Target, IrrE N-terminal-like domain-containing protein from Bacillota: MIKNIVVELVKKYKTNCPFALAKELNINITYEPLGQTMGYYTKDFRIKFIHINQHLIKKERIFTCAHELGHAVVHTNVNTPFLKRHTLFSVAKIEREANTFAVELLLPDSTLQEYQEASLYTLADIAGIPKKLAELKKF

Starting binder: NKEKELSKLFKDMYLFFKAAQKGLPVSKEIEKEAEKRAKSFSNEDKIKVLKEIKKFFKKDKRLVSIIDYLIEELKNN

Co-folded model of the target and the binder:
Amino acid sequence: MIKNIVVELVKKYKTNCPFALAKELNINITYEPLGQTMGYYTKDFRIKFIHINQHLIKKERIFTCAHELGHAVVHTNVNTPFLKRHTLFSVAKIEREANTFAVELLLPDSTLQEYQEASLYTLADIAGIPKKLAELKKF
Amino acid sequence: NKEKELSKLFKDMYLFFKAAQKGLPVSKEIEKEAEKRAKSFSNEDKIKVLKEIKKFFKKDKRLVSIIDYLIEELKNN
Repeated sequence: MIKNIVVELVKKYKTNCPFALAKELNINITYEPLGQTMGYYTKDFRIKFIHINQHLIKKERIFTCAHELGHAVVHTNVNTPFLKRHTLFSVAKIEREANTFAVELLLPDSTLQEYQEASLYTLADIAGIPKKLAELKKF
Repeated sequence: NKEKELSKLFKDMYLFFKAAQKGLPVSKEIEKEAEKRAKSFSNEDKIKVLKEIKKFFKKDKRLVSIIDYLIEELKNN
């Protein structure tokens, strides 16, 4: 499900850059001092914001933007009934879904096909994906 | 009474958000039992408790985002 959402977004806007997709989707990106927090997503009425810690290195900014974009796309009102998708206790699932979105966005199948001799973990590292999360990639 | 029942729902939700804050799993059996207990509450009650949970986690803006998402979904269902 999440992979299909990513594939359709990339096809429609012809980019897998999370910053470019945020622009296409009318999502504002702000850079702020956030201490130990990497980023977060807010929606105030109809205005969507991705907030990114201004002190992140490039790889961290890219992954953080992709993760928060996952919330903006997947965790904004959908047609699926709440009880079938999420419960009150789904906080870990919601975060996993945003991580899965980021992994599928930053590491498309075409990259894996083009660089078949490189390991998944090497390609994930180049793409800015934390090592622990590379296994979220679905084939 | 209602205050005692809402306190039970709060304790269930707090467990899950605290575990998520620490990156720790909660067993599927514990999750299923919490879901069963939650079925007896209205969406209005669930939202009330989520707002109280939000106060405890207000400095964790990522968790606040998730709480706001859950509140919005409950309002729309």

All structures and binding outcomes here come from computational prediction, and none has been measured.

## Variant 1: L70F

Leu70, in the binder's fourth helix, packs against target Phe82 and Ile94. L70F is predicted to leave the binder weaker than the starting design, which remains the baseline.

The new ring lies against target Leu83, Leu88 and Val91 instead, and binder Glu73 picks up Leu83. Next door, binder Tyr69 loses its hydrogen bond to target His86 and its packing on His86 and Ile94. The likely problem is shape: phenylalanine is hydrophobic like leucine, but its larger, rigid ring seems to find room at its neighbor's expense.

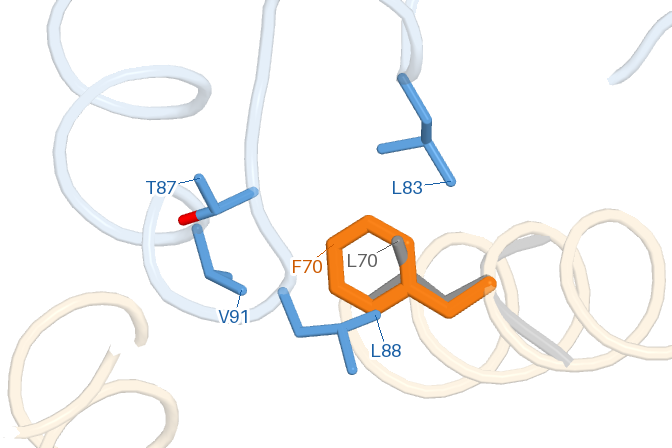
L70F near target Leu83, Thr87, Leu88 and Val91, with the old binder laid onto the new pose, the old side chain in gray, the new one in orange and target residues in blue. The close-ups each come from a single predicted structure, whose polar contacts are dashed; the description keeps to bonds found in a majority of the models.

## Variant 2: F17Y

Phe17, in the binder's first helix, rests on target Val91, and F17Y adds a hydroxyl to its ring. The predicted effect on binding is strongly detrimental, so the mutation is dropped.

Tyr17 still touches Val91, and binder Leu50 gains target Leu88. In the fourth helix, however, Ser65 loses its hydrogen bond to the backbone of target Tyr41, while Leu70 and Glu73 come off target Phe82. The hydroxyl finds no hydrogen-bond partner on the target in this model, so it may be disturbing the fit with nothing to offer in return.

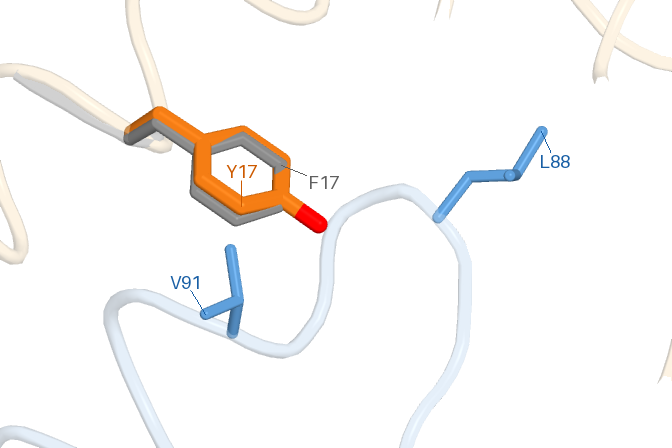
F17Y beside target Leu88 and Val91, with the old binder laid onto the new pose.

## Variant 3: F16L

Binder Phe16, also in the first helix, packs against Phe89 in a target loop. Compared with the baseline, the binder carrying F16L shows a large loss of predicted affinity.

The complex can no longer be modelled with confidence, so there are no new contacts to interpret. Leucine keeps the hydrophobic character but gives up the flat aromatic face, which may be what suits the ring of Phe89. Phe16 stays.

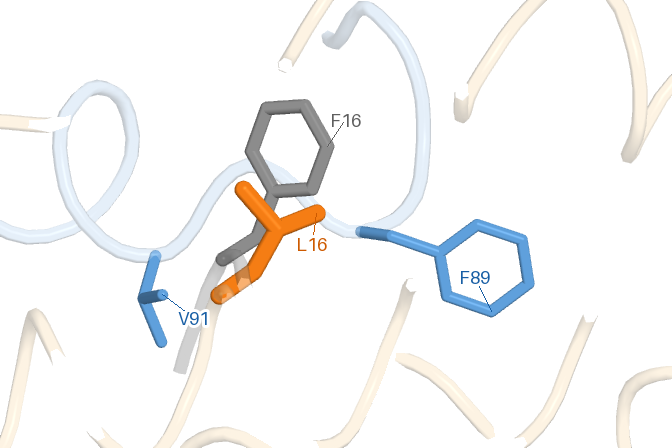
F16L shown with target Phe89 and Val91.

## Variant 4: E73D

Glu73, in the binder's fourth helix, lies against target Phe82. E73D keeps the charge and removes one methylene, and it is expected to leave a much weaker binder.

Asp73 only grazes target His86, and Phe82 loses contact with both this position and binder Leu70. Reach probably matters here. Glutamate has a short nonpolar stretch that can rest on a ring, whereas aspartate holds its charge close to the backbone. The baseline is unchanged.

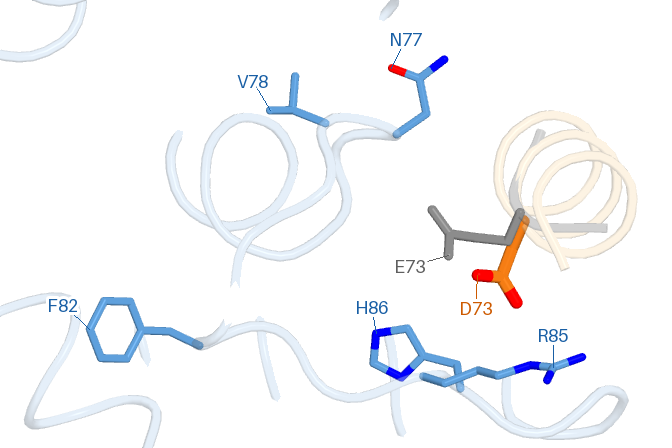
E73D among target Asn77, Val78, Phe82, Arg85 and His86.

## Variant 5: D12A

Asp12, in the binder's first helix, is another residue touching target Phe89. The computed effect of D12A on binding is severely detrimental, and it is not kept.

No reliable binding pose emerges. Alanine generally favors helices and might seem a natural neighbor for phenylalanine, but it may be too short to cover this side of the ring. The contacts don't reveal whether the lost charge also matters.

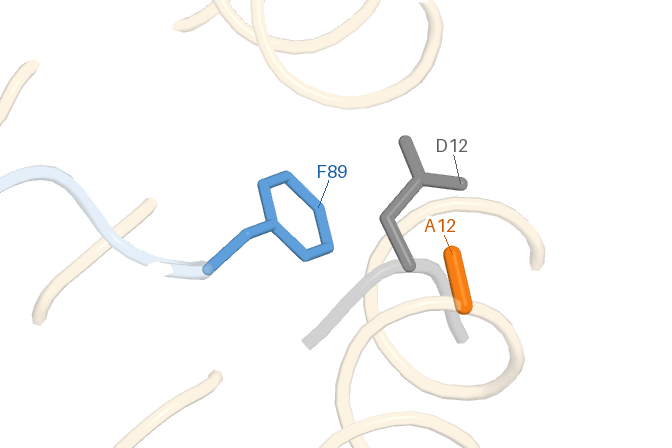
D12A next to target Phe89.

## Variant 6: A34G

Ala34 meets target Phe89 from the binder's second helix. Against the baseline, the binder with A34G shows a steep drop in modelled affinity, so Ala34 is retained.

Gly34 hardly reaches Phe89. Binder Leu50 gains target Leu88, but binder Tyr69 loses both its packing and its hydrogen bond with target His86. Removing the methyl probably leaves a gap beside Phe89, and glycine's flexibility could also loosen the helix.

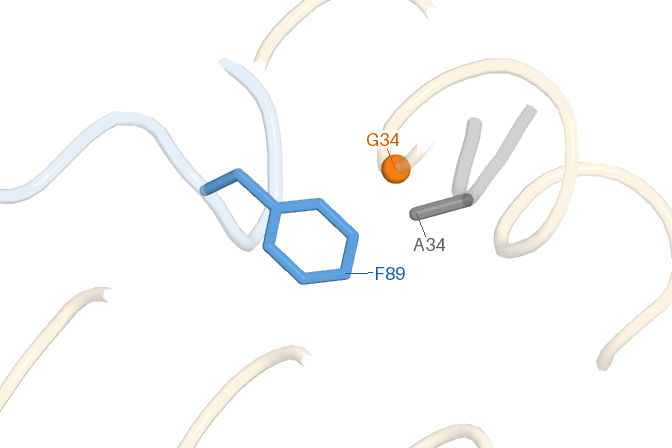
A34G next to target Phe89.

## Variant 7: F16I

F16I puts a beta-branched side chain in place of the binder ring that leans on target Phe89. It is predicted to leave the binder far weaker, and the baseline stands.

As with leucine, the prediction cannot settle on a pose. Isoleucine carries its bulk near the backbone and has no aromatic face. Together, these two variants suggest that hydrophobicity alone is not enough at position 16.

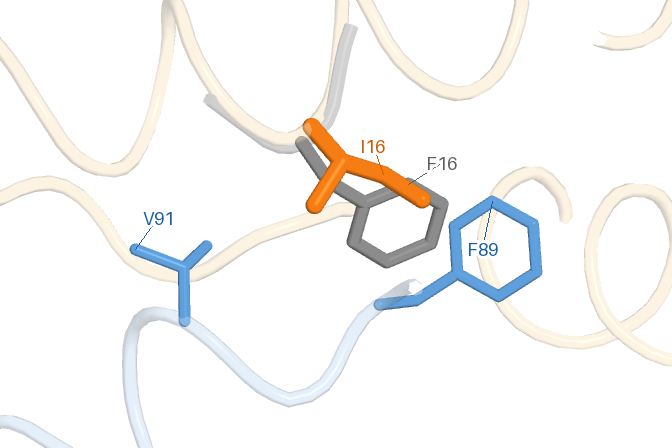
F16I with target Phe89 and Val91, the variant laid onto the earlier design's pose.

## Variant 8: L9I

Leu9, in the binder's first helix, makes only glancing contact with target Leu88 and Phe89. The effect of L9I on predicted binding is detrimental, and the mutation is set aside.

Ile9 still brushes Phe89 but no longer reaches Leu88. The two side chains are isomers, so the branch position is the likely cause: isoleucine is somewhat less comfortable in a helix and fills space differently. Such a small contact change explains the result only in part.

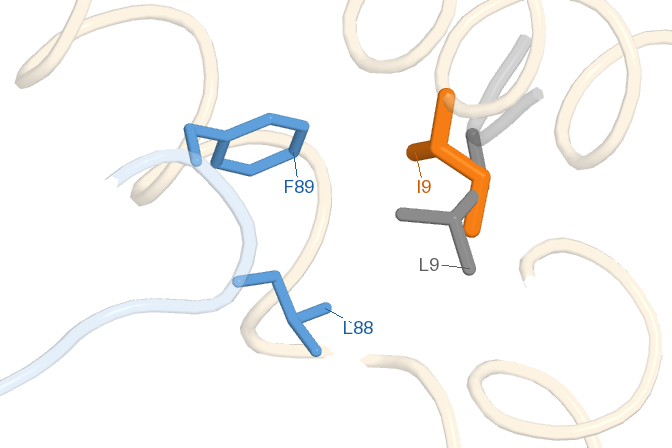
L9I near target Leu88 and Phe89.

## Variant 9: Y69K

Tyr69, in the binder's fourth helix, packs on target His75, His86 and Ile94 and hydrogen-bonds to Arg85 and His86. Relative to the baseline, the binder carrying Y69K shows a large fall in computed affinity.

Lys69 makes no lasting contact, and the binder shifts on the target. Binder Ala20, Arg62 and Leu70 pick up target Glu95, Tyr40 and Leu83, respectively. Meanwhile, binder Ser65 loses its bond to the Tyr41 backbone, and Ile66 leaves target Ile94 and Glu95. A flexible, positive chain apparently cannot replace a ring that both packs and hydrogen-bonds, so Tyr69 stays.

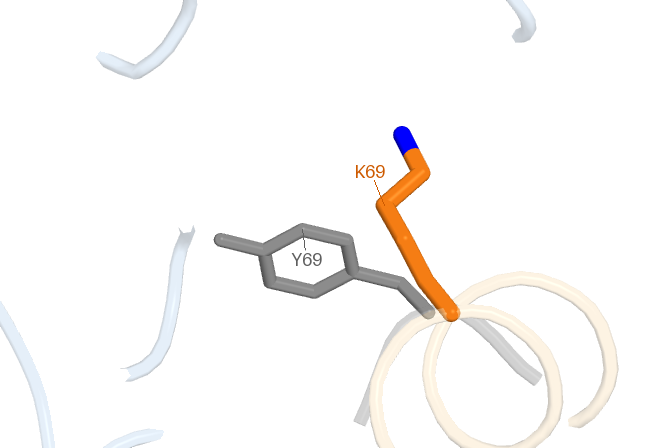
Y69K with the old binder laid onto the new pose and no target residue close enough to be drawn.

## Variant 10: E72Q

Glu72, in the binder's fourth helix, has no consistent contact with the target. E72Q swaps its acid for an amide and is predicted to leave a much weaker binder, so it is not carried forward.

Gln72 lightly touches target Asn77, and binder Tyr69 stops packing on target His86. These changes don't really account for so large a loss. The negative charge may help through longer-range electrostatics or within the binder's own helix, but that is a guess.

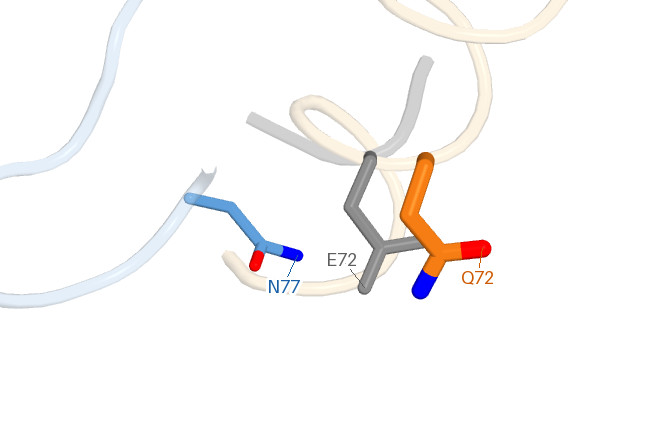
E72Q beside target Asn77.

## Variant 11: F16Y

F16Y keeps the binder ring that contacts target Phe89 and adds a hydroxyl at its tip. Its modelled effect on binding is strongly detrimental, and the baseline again stays as it is.

This variant also lacks a trustworthy pose, so aromaticity alone is not sufficient either. With leucine, isoleucine and tyrosine all faring badly, the site seems to need phenylalanine's particular shape and nonpolar tip.

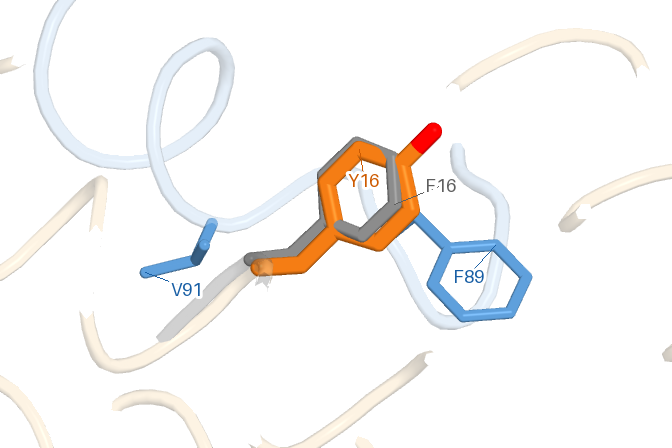
F16Y with target Phe89 and Val91, the variant laid onto the earlier design's pose.

## Variant 12: Y69R

Y69R places arginine where the binder's tyrosine contacts target His75, Arg85, His86 and Ile94. Compared with the baseline, this binder shows a major loss of predicted affinity and is discarded.

Arg69 only skims target His75 and Phe82. Binder Ile66 and Leu70 both lose target Ile94, and binder Leu74 loses target Leu88. Arginine has a flat end and can donate hydrogen bonds, but like lysine it brings a positive charge toward target Arg85. Both results suggest that a neutral ring helps seat the fourth helix.

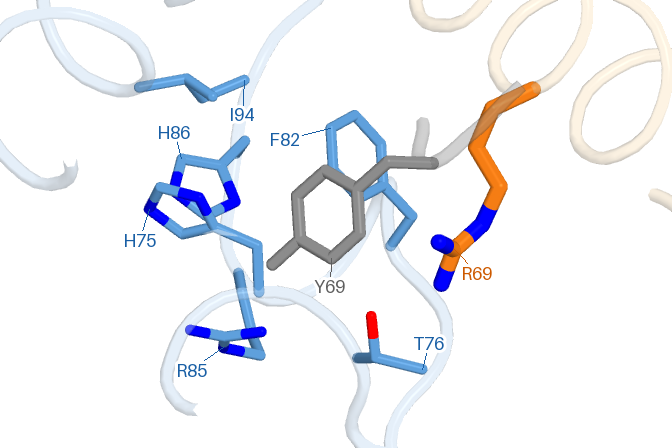
Y69R among target His75, Thr76, Phe82, Arg85, His86 and Ile94.

## Variant 13: A34L

A34L enlarges the small second-helix side chain that touches target Phe89. It is expected to leave the binder far weaker, so alanine remains.

The variant gives no dependable model of the complex. Leucine may occupy space that Phe89 needs. Taken with the glycine result, this points to a narrow size window at binder position 34, with a methyl group fitting best of the options tried.

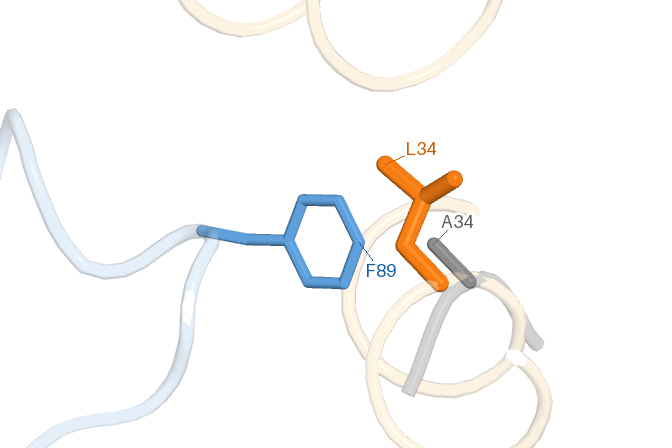
A34L with target Phe89, the variant laid onto the earlier design's pose.

## Variant 14: A38S

Ala38, a turn further along the binder's second helix, also packs against target Phe89. The predicted effect of A38S on binding is detrimental, and the baseline keeps its alanine.

Ser38 maintains the Phe89 contact, and binder Leu70 gains target Leu88, so lost contacts don't explain the outcome. Possibly the hydroxyl is costly to bury against a nonpolar ring, and serine is also a poorer helix former.

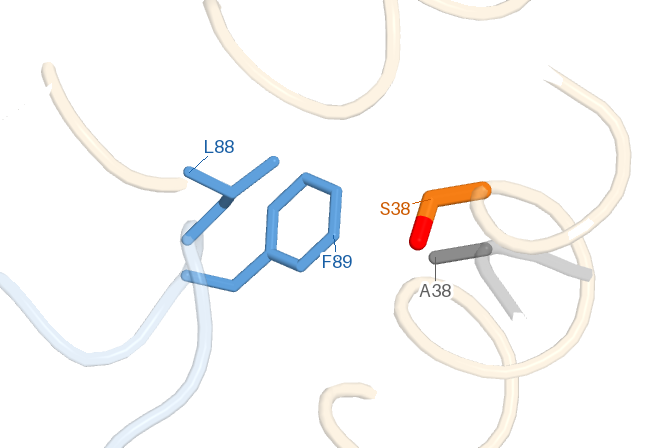
A38S near target Leu88 and Phe89.

## Variant 15: M13A

Met13, in the binder's first helix, lies against both Leu88 and Phe89 of the target. In comparison to the baseline, the binder carrying M13A shows a large gain in predicted affinity and becomes the new baseline.

Ala13 packs on Leu88, and binder Leu9 and Leu50 now do too. Binder Leu74 gives up Leu88, while Leu70 and Glu73 release target Phe82. Methionine may have been crowding the site, with its removal letting the target loop settle further in between the binder's helices. The Phe82 contacts are evidently dispensable in this arrangement.

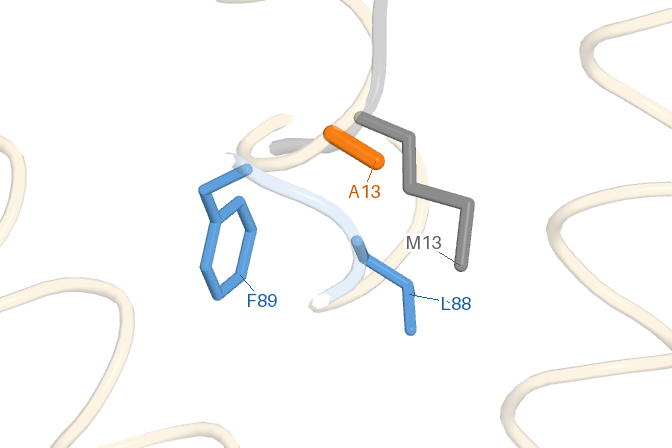
M13A beside target Leu88 and Phe89.

## Variant 16: F17Y with Ala13 in place

Binder Phe17 still rests on target Val91, one helical turn from the new alanine. On this baseline, F17Y is predicted to leave a stronger binder, and it is kept.

Tyr17 holds on to Val91 and now hydrogen-bonds to the backbone of target Leu88, while binder Leu70 gains packing on Leu88. This design differs from variant 2 only at position 13, so that residue decides how the tyrosine fares. Most likely, the space freed by alanine lets the hydroxyl and the target backbone meet.

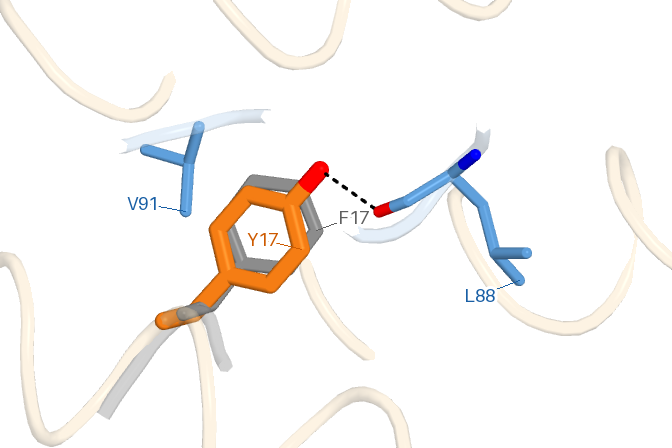
F17Y in the Ala13 binder, beside target Leu88 and Val91.

## What the target wants

The best design is M13A+F17Y, which has a confidently modelled interface and is predicted to bind far better than the starting design.

Final sequence: NKEKELSKLFKDAYLFYKAAQKGLPVSKEIEKEAEKRAKSFSNEDKIKVLKEIKKFFKKDKRLVSIIDYLIEELKNN

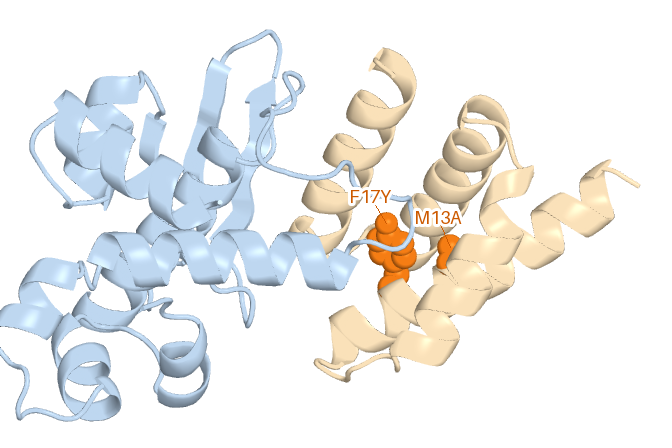
The whole final complex, with the target in pale blue, the binder in pale orange and the side chains changed by M13A+F17Y as orange spheres.

The predictions favor a close-fitting pocket for the target's Leu88 and Phe89. In the final model, binder Asp12, Ala13, Phe16, Ala34, Glu35 and Ala38 surround Phe89, while Leu9, Lys46, Leu50 and Leu70 contact Leu88. The preferred side chains are phenylalanine at 16, aspartate at 12, leucine at 9 and 70, and alanine at 13, 34 and 38. Tyrosine at 17 adds a hydrogen bond to the target backbone, but is favored only once position 13 is small.

Along the fourth helix, the predictions favor tyrosine at 69, against target His75, His86 and Ile94, and glutamate at 72 and 73. Binder Arg62 forms salt bridges with target Glu68 and Glu95, Ser65 bonds to the target's Tyr41 backbone, and Ile66 covers target Val91 and Ile94. None of those three was mutated, so their importance is inferred from contacts alone.

The models argue against bulk at binder positions 13, 34 and 70, glycine at 34, positive charge at 69, and hydroxyls with no evident partner. Even conservative swaps can be costly on this target, and a mutation's predicted value can reverse when a neighbor changes.